The binder covers a surface made of loops on a 3D domain-containing protein from Candidatus Epulonipiscium sp. The patch is rich in glycine and other small residues, with a few aliphatic side chains and a couple of charges. The binder is a nanobody, and residues are numbered sequentially along each chain, without an antibody scheme. All structures here are modelled, and every effect on binding is a computed judgment of the interface, with nothing measured.

Target sequence: MVSSQITGEKLIQEAQNKIIERGTKSKNEIDGYTYAKALNVKATGYTPYDPGCNGITATGTQAKKGVIAVDPNVIPLGTKVYIPGYGKAVAEDVGGAIKGNKIDLCYTSKAEAYGWGVRNVTVYILND

Starting nanobody: EVQLVESGGGLVQAGGSLRLSCVASGITIEDDTLAWYRQPPGNERDWVATILTKGTKYADSVKGRFTVSRDNAKNTLYLQMNSLEPEDTATYYCWDFDVKIWGQGTLVTVSS

Structure prediction before any mutation:
């Protein structure tokens, strides 16, 4: 095994970020969605049944799959997004551990949330 | 050690006003997302309002009548309630989304 191959594989996500940045010369599209910008974040999973959770988001809606927790200073509440591997979502929740370029994906079961684990993903801010 | 303590509840006539306070200790609330909820007698806890570092959100039933605010120097969250209706009768709780704690609640009773 050669170090350049490991570097290349570990740079797959970074290369996608660079391609997105260079893609300002082309249409911003991913999986059939148009987007305004893209952010790289660390993503975890949670359920509305986790200890301490009240089941109601920071915008007063029910926490369910399709809701994400965000840092509102990075992704304003109400923002519609697309996250490959999770789907379309809306930023409606917050949490003390969710600051900066970090998000938490709402799932309806602990098995799904744990199955997600911790991943670096791209969040595509949707135009509409 | 971390506490939220609500106060300012009481009996008020319909059309009246009250200001609720939620004083935090053991934490600094300046950058936290905080909310007010209420629990009418015999019913589930309902969302009332959320305050963010920038901006506020309100339940439709209170929009235009209630105002949430905070005073960082006093480490206190407020709920100004105007034009109170009997349907606003509830125990009011503050909640901190960042540390996931509830206050003990303060009772508001609005009479006809």

At the outset, the binder's framework residues Y37, W95's neighbor W102 and W95 itself, in CDR3, gather around target N54, while binder W47 lies on target T59 and G60. In CDR2, T50 hydrogen bonds to the backbone of target A58, and in CDR3, F97 rests on target T57, A58 and V94. Each variant is built on the best design so far, called the template, and compared with it.

The first variant pairs L52→F in CDR2 with D98→E in CDR3, and predicted binding is essentially unchanged. The phenylalanine keeps the leucine's contact with target L77 and also reaches A58 and T59. The glutamate preserves the salt bridge to target K99 and adds hydrogen bonds to the G96 backbone. These extra contacts bring no net gain, so the template stays.

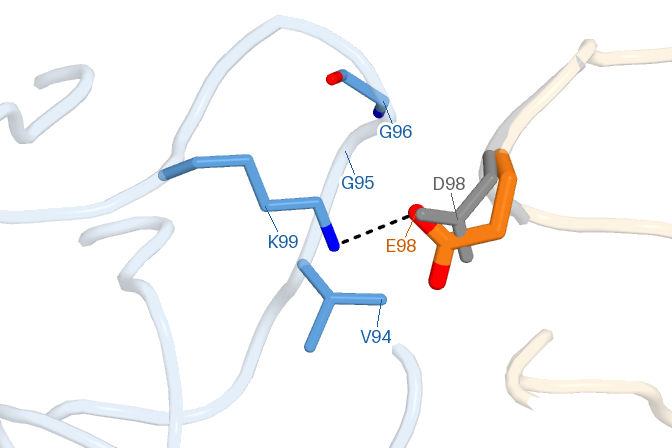
D98→E beside target V94, G95, G96 and K99, with the old side chain in gray, the new one in orange and target residues in blue. These views use one predicted model apiece and draw its polar contacts as dashes; the description keeps to bonds found in a majority of the models.

Reversing a CDR3 charge with K100→D leaves predicted affinity about where it was. The lysine only grazes target P51, G52 and C53, whereas the aspartate forms a salt bridge with target K18 in a different binding pose. The new arrangement offers no advantage and is not kept.

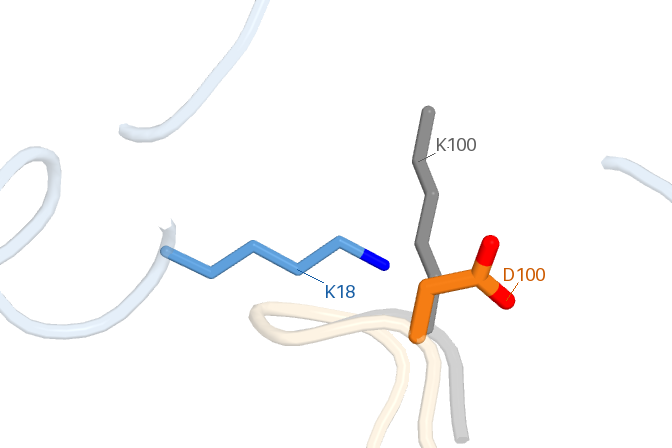
K100→D with target K18, the old binder laid onto the new pose.

L52→D is strongly disfavored by the calculation. The leucine lies against target L77, and with aspartate the model cannot place the binder reliably. A charge is probably a poor partner for this hydrophobic spot, which also accepted phenylalanine.

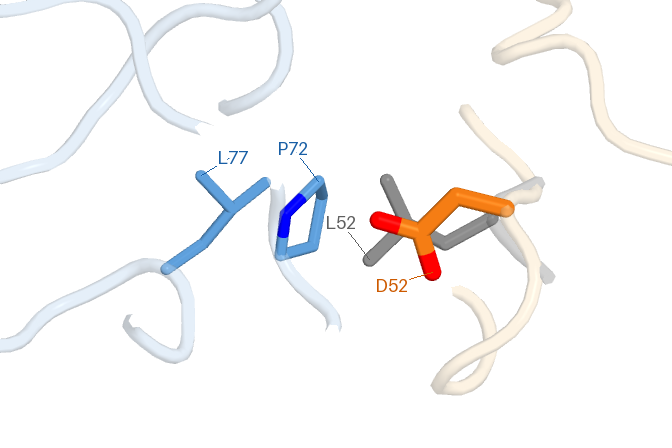
L52→D near target P72 and L77, the variant laid onto the earlier design's pose.

With K57→S in CDR2, the nanobody is less likely to bind, by the model. The lysine merely brushes target L77, yet the serine variant has no dependable pose. So light a contact hardly explains the loss, though the lysine's long hydrocarbon stem may contribute something serine cannot.

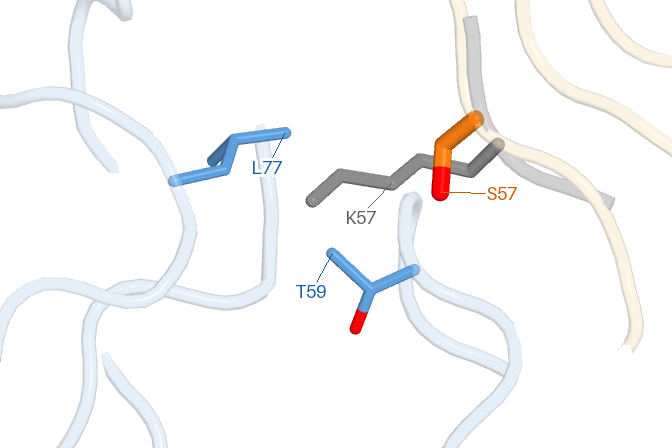
K57→S with target T59 and L77.

T33→L in CDR1 reduces predicted binding. The threonine sits against target V94, and the leucine leaves the docking uncertain. A larger hydrophobe might seem a natural partner for valine, but this position may lack the room or prefer some polarity.

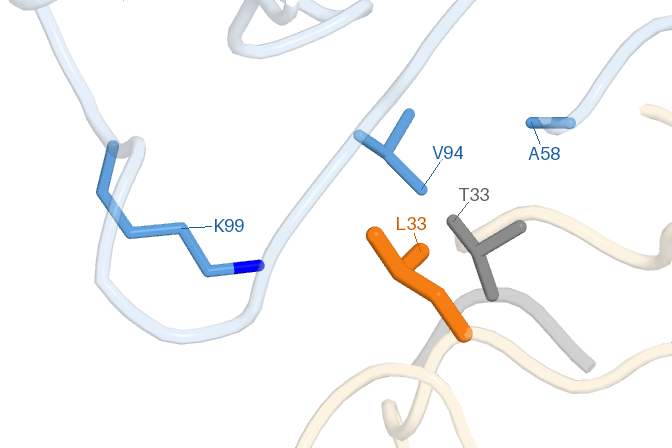
T33→L with target A58, V94 and K99.

When E30→S in CDR1 is combined with K57→V, predicted affinity decreases. Binder E30 has no consistent contact with the target, binder K57 has only its glancing one with L77, and no convincing pose emerges once both are replaced. A short side chain at 57 is again a suspect, but the two effects cannot be separated.

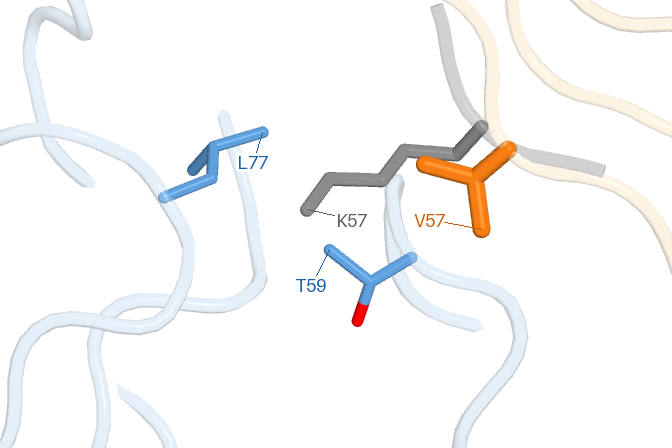
K57→V with target T59 and L77.

K100→S improves the modelled interface. Where the lysine skimmed the loop, serine settles against target G52 and hydrogen bonds to its backbone. Binder Y37 also gains a hydrogen bond to the backbone of target I56, and binder K57 now rests on target T59. Glycine leaves its main chain accessible, which plausibly suits a short hydroxyl side chain. This variant becomes the template.

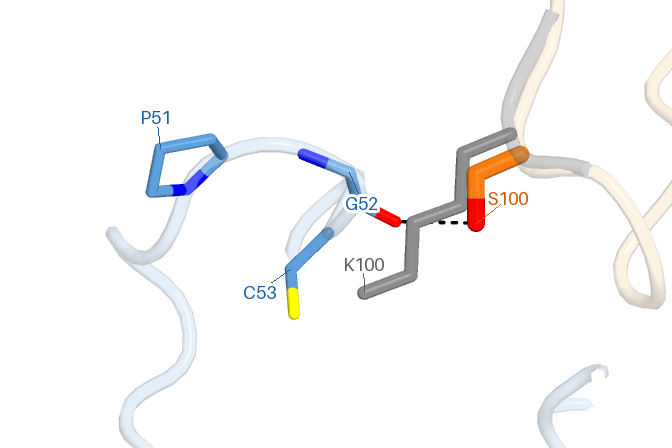
K100→S with target P51, G52 and C53.

T53→L in CDR2 makes no appreciable difference to predicted binding. The threonine has no regular partner on the target, and the leucine only just reaches target N73. The position appears peripheral, and threonine is retained.

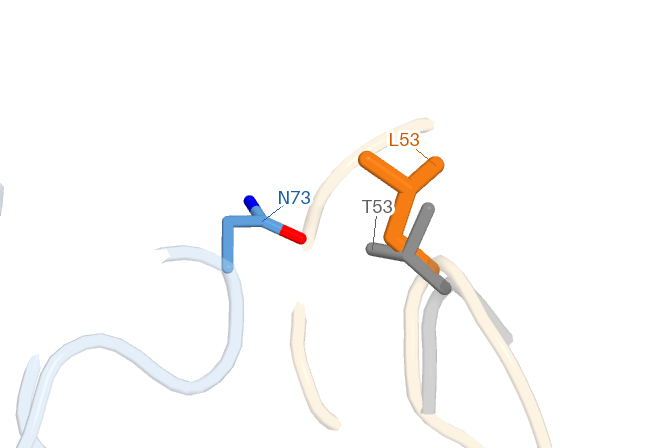
T53→L with target N73.

The calculation disfavors S100→L. Leucine still lies against target G52 but has no hydroxyl to bond with its backbone. This suggests that serine's value lies in the hydrogen bond or its small size, and that covering the glycine is not enough.

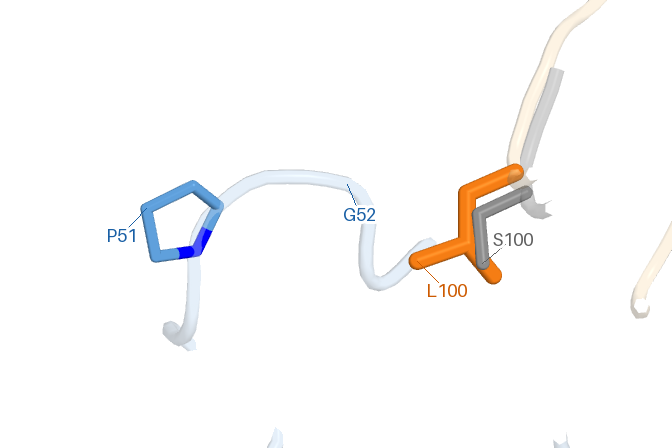
S100→L with target P51 and G52.

T50→V together with S100→D sharply lowers predicted affinity. In the template, binder T50 and S100 hydrogen bond to the backbones of target A58 and G52, respectively; the variant has no trustworthy pose. Valine resembles threonine in shape but lacks the hydroxyl, and aspartate is a poor hydrogen bond donor. Losing both anchors could account for the drop, although neither substitution can be blamed alone.

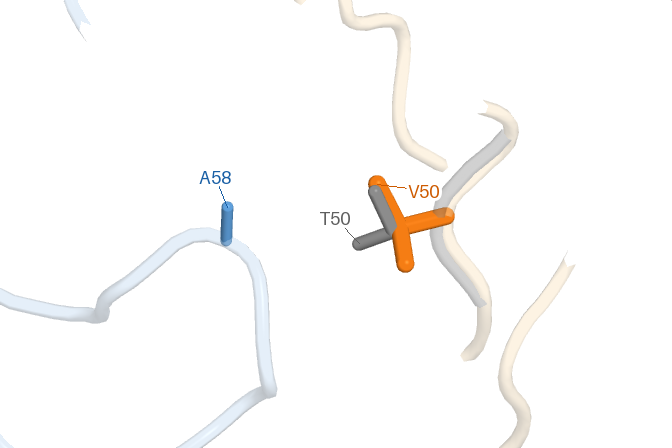
T50→V near target A58, the variant laid onto the earlier design's pose.

With D98→L, the modelled interface deteriorates. Leucine keeps the contact with target G96 but gives up the salt bridge to target K99, and binder K57 comes away from target T59. Since glutamate preserved that bridge in a variant that held its ground, the negative charge is probably what matters.

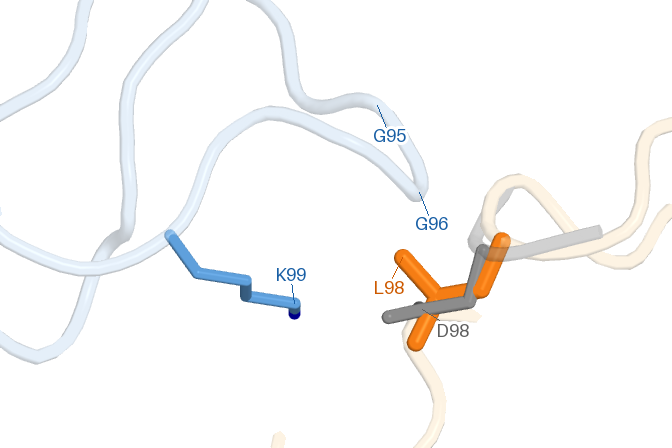
D98→L with target G95, G96 and K99.

K57→L makes the nanobody more likely to bind, by the model. The lysine in this template lies on target T59 and L77, while leucine contacts only T59, so the contacts alone do not explain the gain. Taken with the serine and valine variants, the result may reflect a preference for a side chain with some hydrocarbon reach, ideally uncharged. Leucine is carried forward alongside S100.

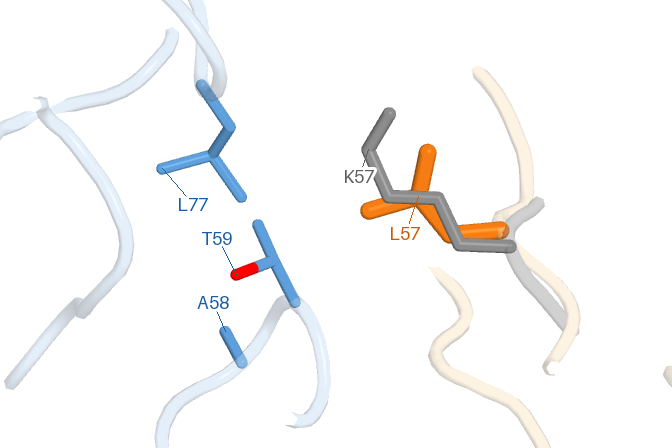
K57→L with target A58, T59 and L77.

Predicted binding is unchanged by K54→S in CDR2. Neither lysine nor serine makes a lasting contact with the target, so the interface seems to ask little of this position. The template keeps its lysine.

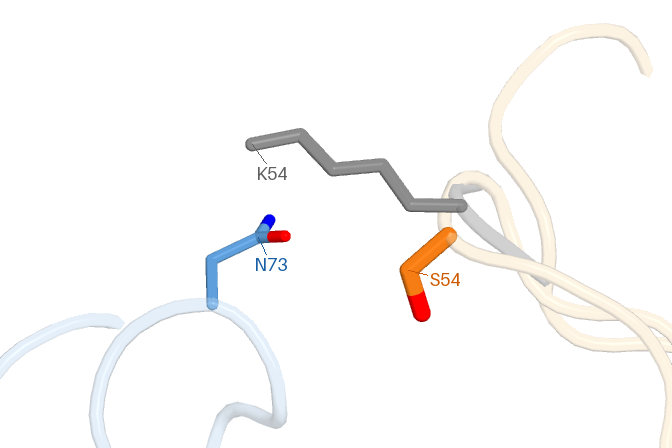
K54→S with target N73.

The combination of T33→N and T53→L is favored by the calculation. Asparagine sits against target V94 as threonine did, and position 53 still only brushes target N73. Elsewhere, binder W47 gains contact with target A58, while binder L57 loses its contact with T59. T53→L alone was neutral on an earlier template, which hints at a role for the asparagine, but T33→N is not tested alone and the contacts give no clear cause. Both substitutions enter the template.

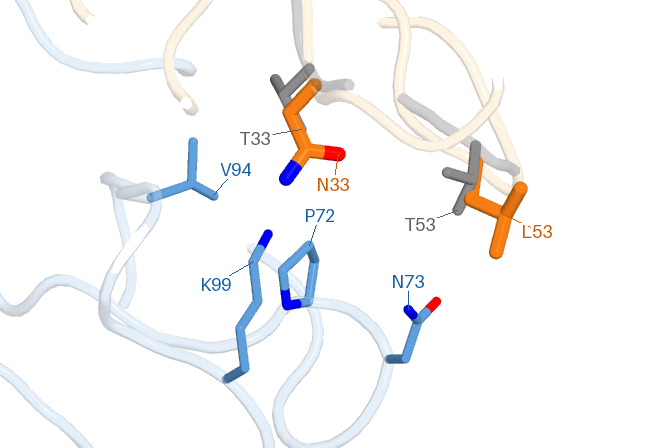
T33→N and T53→L with target P72, N73, V94 and K99.

Restoring the original lysine with S100→K decreases predicted affinity. It touches target G52, but the hydrogen bond to that backbone is gone. The result echoes the leucine variant, and serine stays.

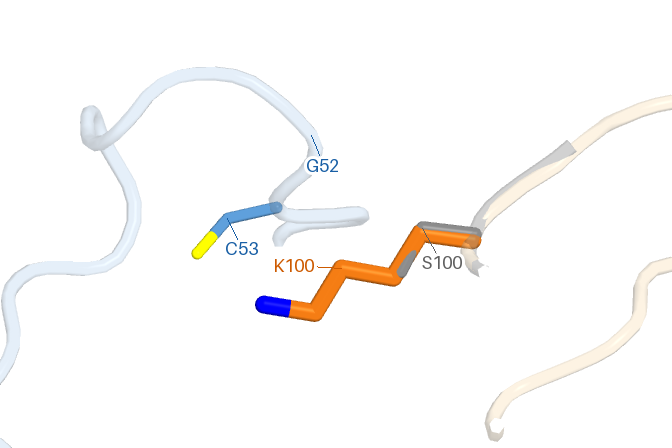
S100→K with target G52 and C53.

On making F97→W in CDR3, the modelled interface deteriorates markedly. Tryptophan retains the contacts with target A58 and V94 and the main-chain hydrogen bond to G96, but loses phenylalanine's contact with target T57. Binder Y37 also loses a hydrogen bond to the T57 backbone, although binder L57 regains target T59. The larger ring probably fits poorly between the loops and disturbs its neighbors.

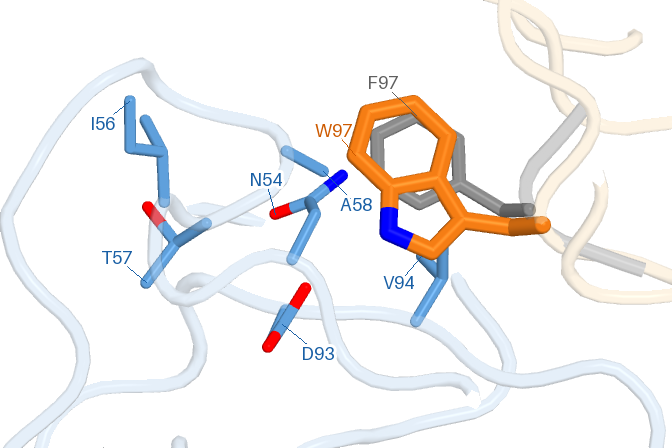
F97→W with target N54, I56, T57, A58, D93 and V94.

The best design overall carries T33→N, T53→L, K57→L and K100→S. Its predicted binding is greatly improved over the starting nanobody, and its interface is modelled with confidence.

Final nanobody: EVQLVESGGGLVQAGGSLRLSCVASGITIEDDNLAWYRQPPGNERDWVATILLKGTLYADSVKGRFTVSRDNAKNTLYLQMNSLEPEDTATYYCWDFDVSIWGQGTLVTVSS

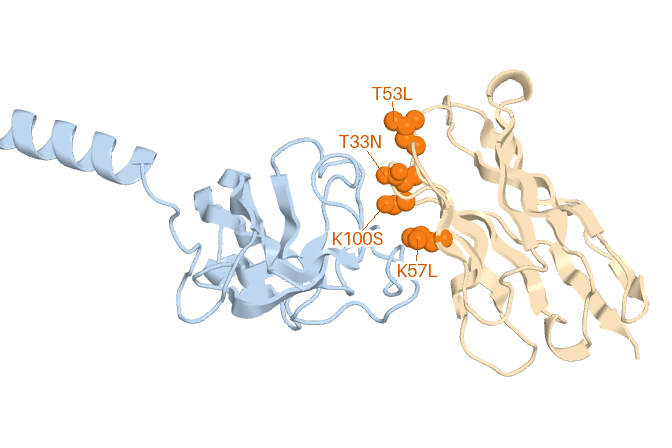
The whole final complex, with the target in pale blue, the binder in pale orange and the side chains that differ from the start as orange spheres.

On this target, the predictions favor a binder that hydrogen bonds to exposed loop backbone and fits closely around the small side chains. Binder S100 bonds to target G52, T50 to A58, and Y37 to the I56 and T57 backbone as well as to N54. Binder F97 covers target T57, A58 and V94, and an acidic residue at 98 pairs with target K99. Binder W47, W95 and W102 supply further aromatic contacts, though they and Y37 were never varied.

Around this core, the calculations prefer a hydrophobic residue at binder position 52 against target L77, leucine at 57, and a compact polar residue at 33 beside target V94, while positions 53 and 54 look permissive. They argue against aspartate at 52, leucine at 33 or 98, a short side chain at 57, a long one at 100, tryptophan at 97, and removing the hydroxyls at 50 and 100 together.